# Side-chain swaps in a minibinder against a STAS/SEC14 domain-containing protein

The target is a STAS/SEC14 domain-containing protein from Actinomycetota.

Target sequence: MFDSINLRDEPVPDLLVVVRLGSNTLLDEHLAKSTAECHARWGIWGFSVLEVPGGDFDALARLRPIVTTRRRLLVAHGADLVASGFPLLPTLDGPHWTVTLAAPTVEVFAEVRSHFEGPIENPAWIGRPPPVA

Starting binder: QTLAERLERIAEFADEQEADMFFDRLLREFRRDRGLSDEEYDRVKREAYRKFMRVYSGDDDDD

Modelled complex:
């Protein structure tokens, strides 16, 4: 069990681009689990995203190698999320942020998901190759 | 608790982005506690990450 959310002293940048790893990781079942765990740990309804520093997906993958294992990404602008009522918290360590929800309901899940674009092909993907044996 | 058992608990997180942060924290603690050289730490980290990333990349669809 981890006891600290570690809020960083970082304001939301004007041009914050965030990604959610995987093409189906914002479906209702995923968000229900994510928000429930976040709430149990920190008392907030939230889910994780990673900042794409300077729009550079290779830089993100160097910071967090897990990024290379996901072929597809969902992408959002932090400003759109904030303006739509989904504050972003600079949690744990960079480049990690938590997107926060007012409630863990399917209506709220659909709304927050609508601000994510994609899935896009992950430019930094080096995961499972589809070679012809 | 062993390193492997602690990593397995983290791998149960719904959010792989959050699990990655906790995984990194745990490995840094392990490096410190064991006094690992840079080479030993890199090897341990690569082996642990390979298993960890397989759990998450294998759990989600490709659509």
């Amino acid at each position: 069990m981890f006891d600290s959310i570690n809020l960083r002293d970082e304001p939301v940048p004007d041009l914050l681009v965030v990604v959610r790893l995987g093409s189906n990781t914002l479906l209702d079942e995923h968000l229900a689990k994510s928000t429930a765990e976040c709430h149990a740990r920190w008392g907030i309804w939230g889910f994780s995203v990673l900042e794409v520093p300077g729009g550079d997906f290779d830089a993100l993958a160097r910071l967090r190698p897990i990024v290379t294992t996901r072929r597809r990404l969902l992408v959002a602008h932090g400003a759109d999320l904030v303006a739509s009522g989904f504050p972003l918290l600079p949690t744990l360590d960079g480049p990690h942020w938590t997107v926060t929800l007012a409630a863990p309901t399917v209506e709220v899940f659909a709304e927050v998901r609508s601000h994510f674009e994609g899935p896009i092909e992950n430019p930094a993907w080096i995961g499972r190759p589809p070679p012809v044996a | 608790q062993t390193l492997a058992e602690r990593l397995e608990r983290i791998a149960e997180f719904a959010d792989e982005q959050e699990a990655d942060m906790f995984f990194d924290r745990l490995l840094r603690e392990f490096r410190r506690d064991r006094g690992l050289s840079d080479e030993e730490y890199d090897r341990v980290k690569r082996e642990a990450y390979r298993k960890f990333m397989r759990v998450y990349s294998g759990d989600d669809d490709d659509d």

All structures, and every rise or fall in binding, are computational predictions that no measurement has confirmed.

## Ile10Ala + Tyr49Arg + Asp62Asn + Asp63Arg

Binder Ile10 (helix 1) has no stable target contact, and Tyr49 (helix 3) grazes target Arg64. In the binder's tail, Asp62 forms a salt bridge with target Arg128, while Asp63 brushes target Ser23, Asn24 and Arg72.

The candidate ranks far lower and yields no reliable binding pose. Added positive charge may suit this arginine-rich surface poorly, though no swap is isolated. The starting binder remains the working design.

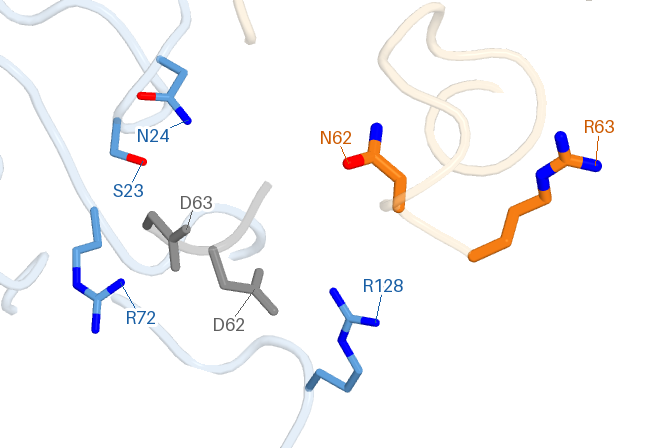
Asp62Asn + Asp63Arg overlaid on the earlier pose near target Ser23, Asn24, Arg72 and Arg128, with old side chains gray, new ones orange and target residues blue. These views use one predicted model apiece and draw its polar contacts as dashes; some don't hold up in repeat predictions, and the text doesn't count them.

## Phe13Tyr + Asp15Glu + Phe22Tyr + Arg25Tyr

In the binder's first loop, Phe13 rests on target Arg41, while Asp15 pairs with target Arg20 and hydrogen-bonds to target Ser34 and Ser48. On binder helix 2, Phe22 meets target Phe2, Trp42 and Leu92, and Arg25 also touches that Phe2.

Computed binding goes down sharply, and no placement is trustworthy. One possibility is that the longer glutamate overshoots the polar partners of Asp15.

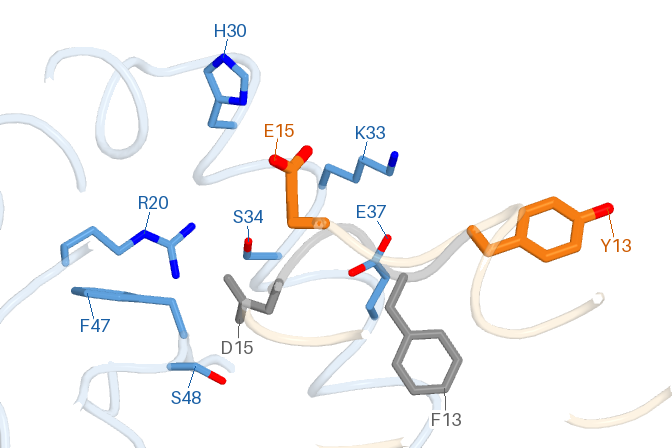
Asp15Glu + Phe13Tyr with target Arg20, Ser34, Glu37 and Ser48.

## Ile10Ala + Asp24Glu + Val44Ile + Tyr56Phe

Binder Ile10 and Val44 (helix 3) lack lasting target contacts. Asp24 (helix 2) forms a salt bridge with target Arg64, and Tyr56 (helix 3) has a backbone hydrogen bond with target Arg70.

This set is predicted to diminish binding greatly, leaving the pose uncertain. The contacts offer no explanation, although Ile10Ala, shared with the first candidate, might loosen the binder's own fold.

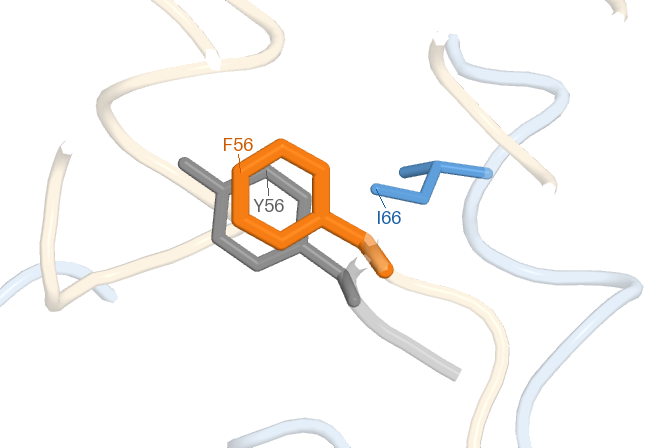
Tyr56Phe beside target Ile66.

## Asp15Ser + Gln17Glu

Binder Asp15 holds target Arg20, Ser34 and Ser48. Gln17, early in helix 2, lies against the target's strand residues Leu21, Ser48 and Leu50.

The modelled interaction gets much weaker. The binder shifts, and Ser15 only skims the former partners of Asp15. Glu17 takes over the salt bridge to target Arg20, which apparently cannot replace the aspartate's whole network.

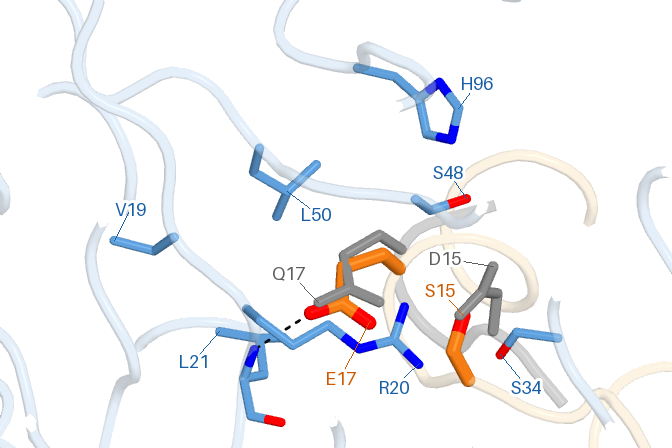
Gln17Glu + Asp15Ser with target Arg20, Leu21, Ser34, Ser48 and Leu50.

## Gln17Ser + Phe22Arg + Asp62Glu + Asp63Asn

Binder Gln17 contacts the target's strands, and Phe22 its hydrophobic Phe2, Trp42 and Leu92. The binder's tail residues Asp62 and Asp63 lie at target Arg128 and near target Arg72, respectively.

The candidate ranks lower. Ser17 keeps only target Leu50, and the tail's salt bridge disappears. Arg22 gives up the hydrophobic patch and sits near target Arg41, where like charges probably repel.

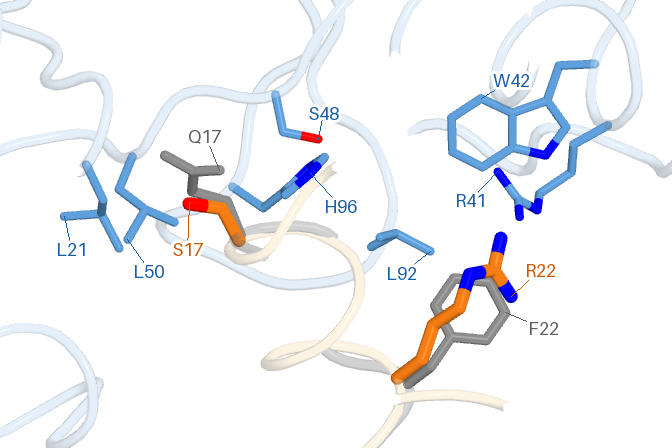
Gln17Ser + Phe22Arg with target Leu21, Arg41, Trp42, Leu50 and Leu92.

## Glu16Ile + Met53Val

Binder Glu16, at the start of helix 2, lies against target Leu21, Ile66 and Arg70, forming a salt bridge with the last. Met53 (helix 3) touches target Ile66 and Thr69.

The pair is predicted to boost binding and gives the new working design. Ile16 keeps the same neighbours without the salt bridge, while Val53 retains target Thr69. Backbone hydrogen bonds appear with target Asn24, His30 and Lys33. A site lined by leucine and isoleucine plausibly prefers a nonpolar occupant, although either swap could be responsible.

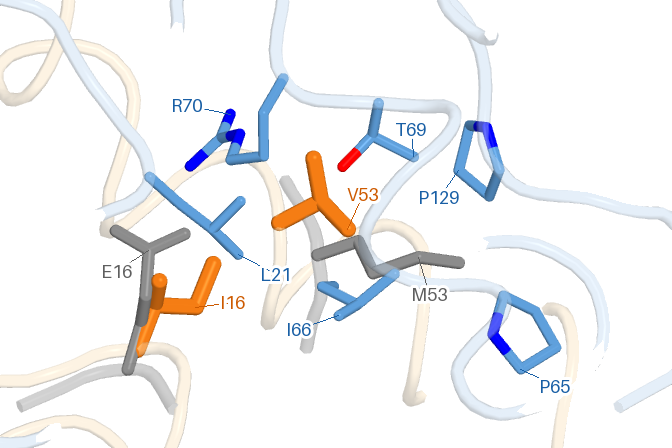
Glu16Ile + Met53Val with target Leu21, Ile66, Thr69 and Arg70.

## Phe13Tyr + Asp20Phe

Binder Phe13 now only brushes target Glu37 and Arg41. Asp20 (helix 2) pairs with target Arg64 and leans on target Ile66.

Predicted binding falls steeply, with no dependable pose. Phenylalanine cannot form the salt bridge, a likely cost, but Phe13Tyr also featured in an earlier large drop.

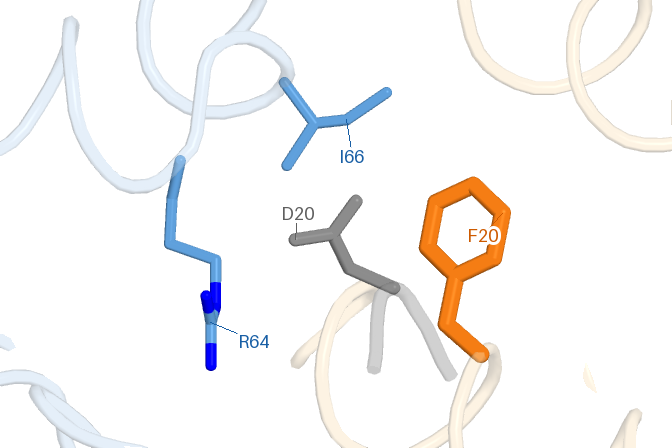
Asp20Phe beside target Arg64 and Ile66.

## Phe13Ile + Glu18Ile

Binder Phe13 lightly touches target Glu37 and Arg41, and Glu18 (helix 2) forms a salt bridge with that arginine.

The modelled interaction gets stronger, and the working design takes both swaps. Ile13 stays peripheral, whereas Ile18 settles against target Trp42, Ser48, Leu92 and His96. Covering this largely nonpolar patch is probably worth more than an exposed ion pair.

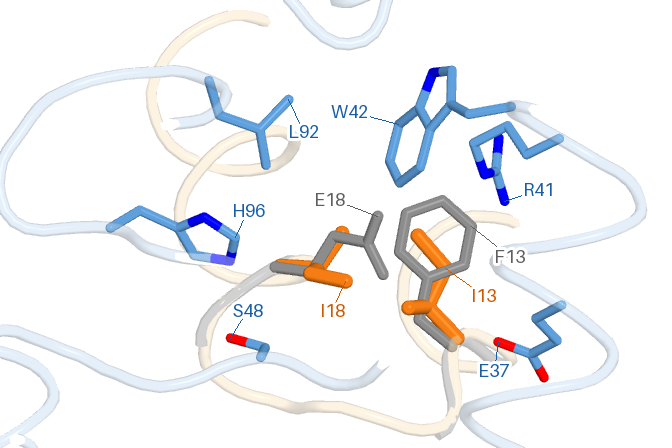
Glu18Ile + Phe13Ile with target Glu37, Arg41, Trp42, Ser48, Leu92 and His96.

## Asp20Tyr + Phe52Met

Binder Asp20 engages target Arg64 through a salt bridge and a backbone hydrogen bond. Both it and Phe52 (helix 3) touch target Ile66.

This candidate ranks far lower. Tyr20 reaches target Leu21, Ile66 and Arg70 but abandons target Arg64, and Met52 hardly meets target Ile66. With both aromatic replacements faring badly, binder position 20 seems to need its small acid.

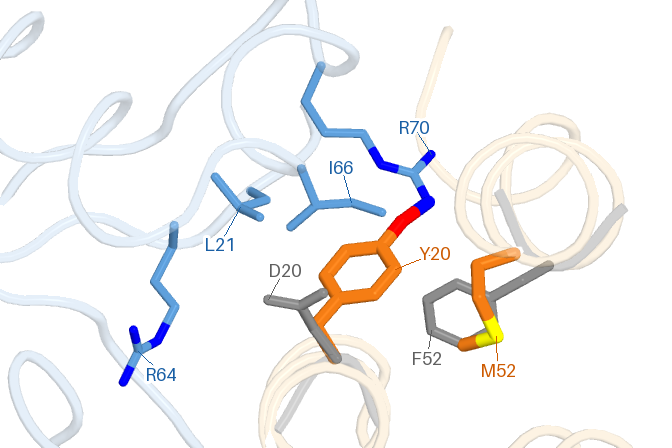
Asp20Tyr + Phe52Met with target Leu21, Arg64, Ile66 and Arg70.

## Arg25Gln + Asp62Asn

In the working design, Arg25 touches target Phe2 and pairs with target Asp93. Binder Asp62 forms salt bridges with target Arg71 and Arg72.

Computed binding is essentially unchanged, and the swaps are not kept. Gln25 rests on target Met1, and Asn62 grazes target Arg71. The lost salt bridges appear dispensable, perhaps because they lie at the interface's rim.

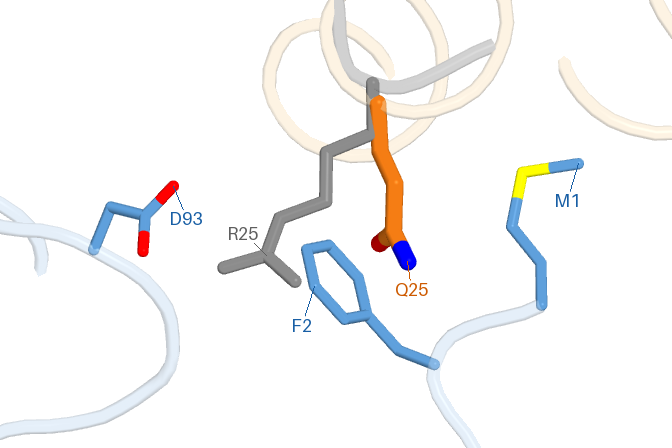
Arg25Gln with target Met1, Phe2 and Asp93.

## Phe52Tyr + Asp59Ile

Binder Phe52 sits on target Ile66. Asp59, ending helix 3, makes backbone hydrogen bonds with target Ser23 and Asn24, touches target Thr25 and hydrogen-bonds to target His30.

These swaps are predicted to diminish binding severely. The binder moves, Tyr52 has no stable partner, and Ile59 merely brushes target Arg128. Losing the polar attachment at binder position 59 is a plausible cause.

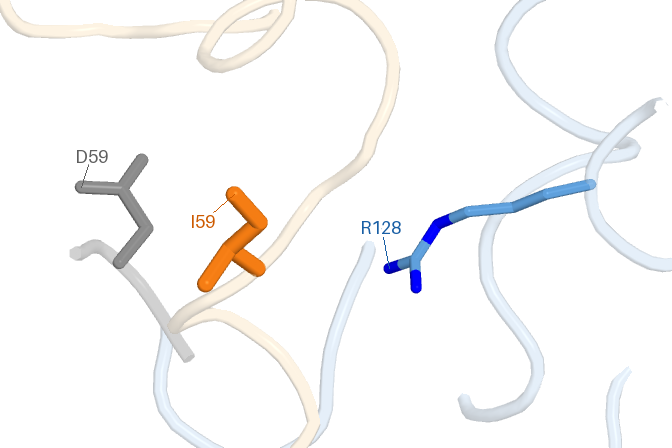
Asp59Ile near target Arg128, with the old binder overlaid on the new pose.

## Gln17Arg + Asp59Glu

Binder Gln17 contacts target Leu21 and Leu50 and hydrogen-bonds to the backbone of target Ser48. Binder Asp59 holds the target's Ser23–Thr25 loop and His30.

Computed binding goes down heavily. Arg17 places a positive charge beside target Arg20, where repulsion is likely. Glu59 makes no lasting contact despite keeping its charge, suggesting that length also matters there.

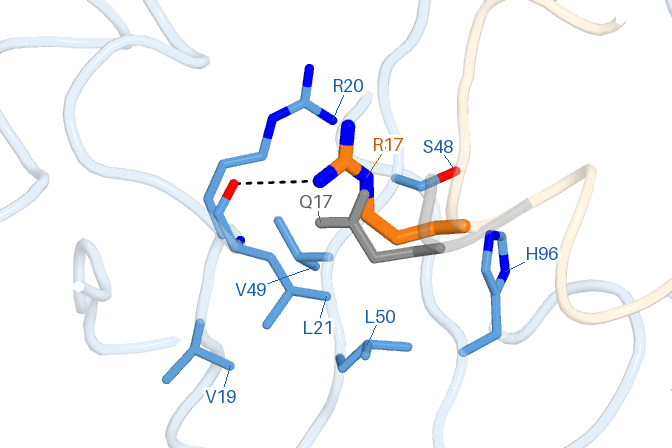
Gln17Arg with target Arg20, Leu21, Ser48 and Leu50.

## Gln17Ala + Met21Ile + Tyr49Phe + Phe52Leu

On binder helix 2, Gln17 meets target Leu21, Ser48 and Leu50, and Met21 spans target Phe2, Arg64, Leu92, Asp93 and His96. On helix 3, Tyr49 and Phe52 touch target Ile66, with Tyr49 also hydrogen-bonding to its backbone.

The candidate ranks higher and becomes the working design. Ala17 keeps target Leu50, Ile21 keeps target Leu92, Asp93 and His96, and Leu52 stays on target Ile66. Phe49 spreads across target Pro65, Ile66, Thr69 and Pro129. Removing its hydroxyl may allow broader nonpolar packing, but the credit belongs to the set.

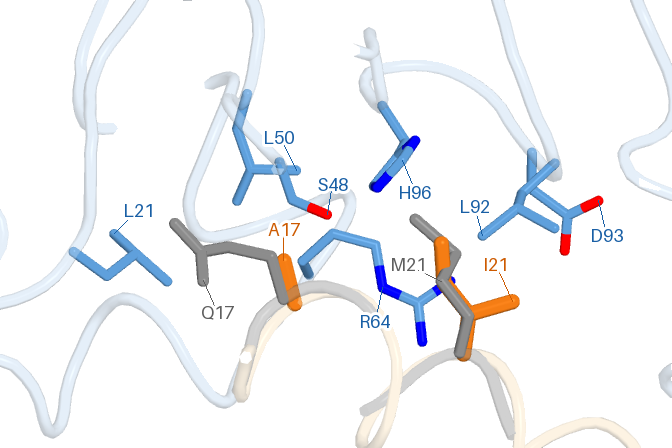
Met21Ile + Gln17Ala with target Leu21, Leu50, Arg64, Leu92, Asp93 and His96.

## Ile18Val + Phe22Met + Leu26Val + Phe49Leu

Along binder helix 2, Ile18 and Phe22 share target Trp42 and Leu92, and Leu26 touches target Met1. Binder Phe49 covers the patch around target Pro65.

The modelled interaction gets weaker. In a shifted pose, Val18 and Met22 retain only target Leu92, Val26 loses contact, and Leu49 just reaches target Val132. The smaller side chains probably leave these surfaces underfilled.

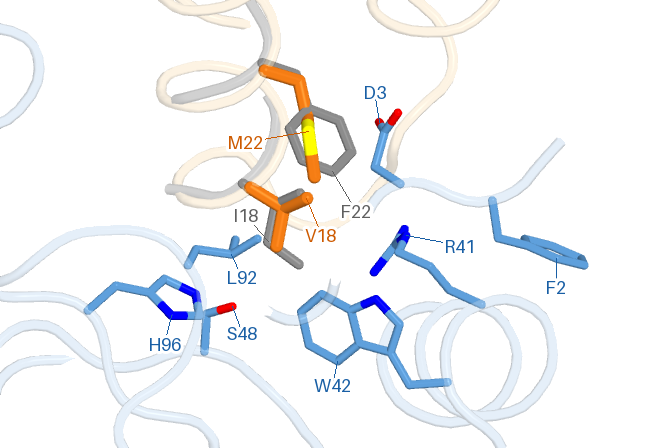
Phe22Met + Ile18Val with target Phe2, Arg41, Trp42, Leu92 and His96.

## Glu12Gln + Ile18Leu + Leu52Phe + Val53Phe

Binder Glu12 (helix 1) has a backbone hydrogen bond with target Lys33, and Ile18 contacts target Trp42, Leu92 and His96. Binder Leu52 rests on target Ile66, and Val53 on target Thr69 and Pro129.

The result ranks far lower. The pose changes: Gln12 skims target Glu37, Leu18 keeps only target Trp42, and Phe53 replaces position 52 on target Ile66. Adjacent aromatic rings may be too bulky here.

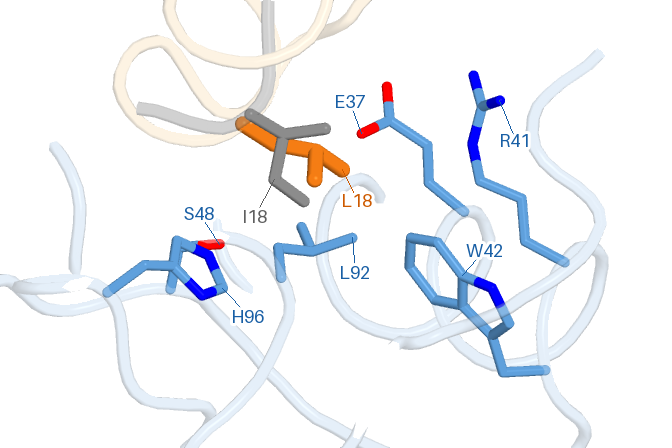
Ile18Leu with target Trp42, Ser48, Leu92 and His96.

## Val53Leu + Asp63Leu

Binder Val53 lies against target Thr69 and Pro129, while the terminal Asp63 grazes target Arg72.

Computed binding goes down. Leu53 keeps target Thr69 but loses target Pro129, and Leu63 scarcely touches target Arg71. Compact valine may fit better, or the tail may miss its negative charge.

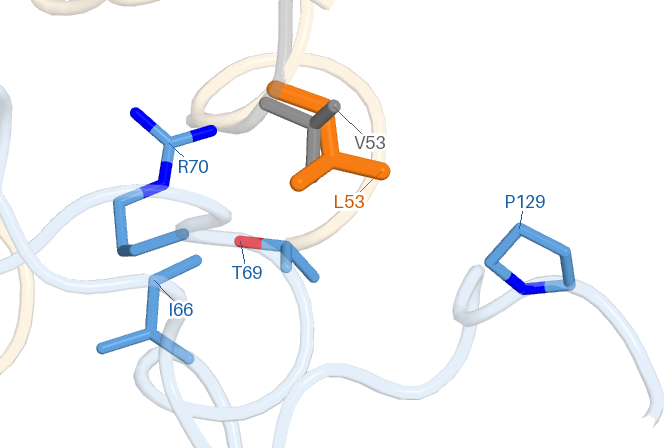
Val53Leu with target Ile66, Thr69, Arg70 and Pro129.

## The resulting design

The best design carries Phe13Ile + Glu16Ile + Gln17Ala + Glu18Ile + Met21Ile + Tyr49Phe + Phe52Leu + Met53Val. It ranks far higher than the starting binder, and its interface is predicted with confidence.

Final binder: QTLAERLERIAEIADIAIADIFFDRLLREFRRDRGLSDEEYDRVKREAFRKLVRVYSGDDDDD

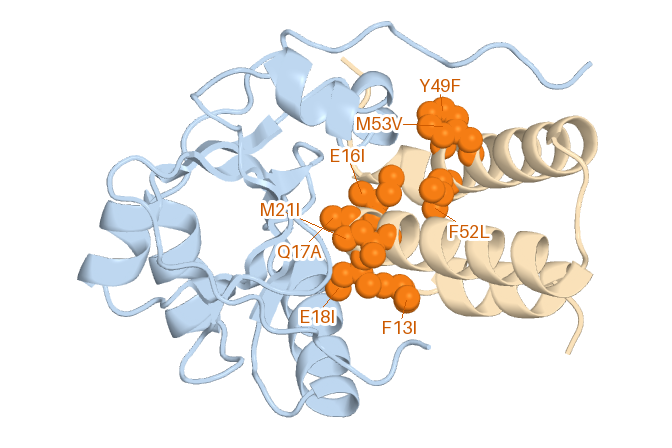
The whole final complex, with the target pale blue, the binder pale orange and side chains that differ from the start as orange spheres.

## What the target favors

The predictions favor nonpolar packing framed by short acidic side chains, though every preference is inferred from combined swaps. On binder helix 2, they favor Ile16 against target Leu21 and Ile66, a small Ala17 over target Leu50, and Ile18, Ile21 and Phe22 across the patch formed by target Trp42, Leu92 and His96. On helix 3, Phe49, Leu52 and Val53 suit the surface of target Pro65, Ile66, Thr69 and Pro129.

The polar positions to preserve are binder Asp15 (with target Arg20, Ser34 and Ser48), Asp20 (with target Arg64) and Asp59 (with the target's Ser23–Thr25 loop and His30). The salt bridges of binder Arg25 and Asp62 appear optional.

Changes to avoid, according to the predictions, are arginine at binder positions 17 or 22, aromatic rings at 20 or 53, smaller side chains at 18, 22 and 49, and replacement of Asp15 or Asp59, even by glutamate.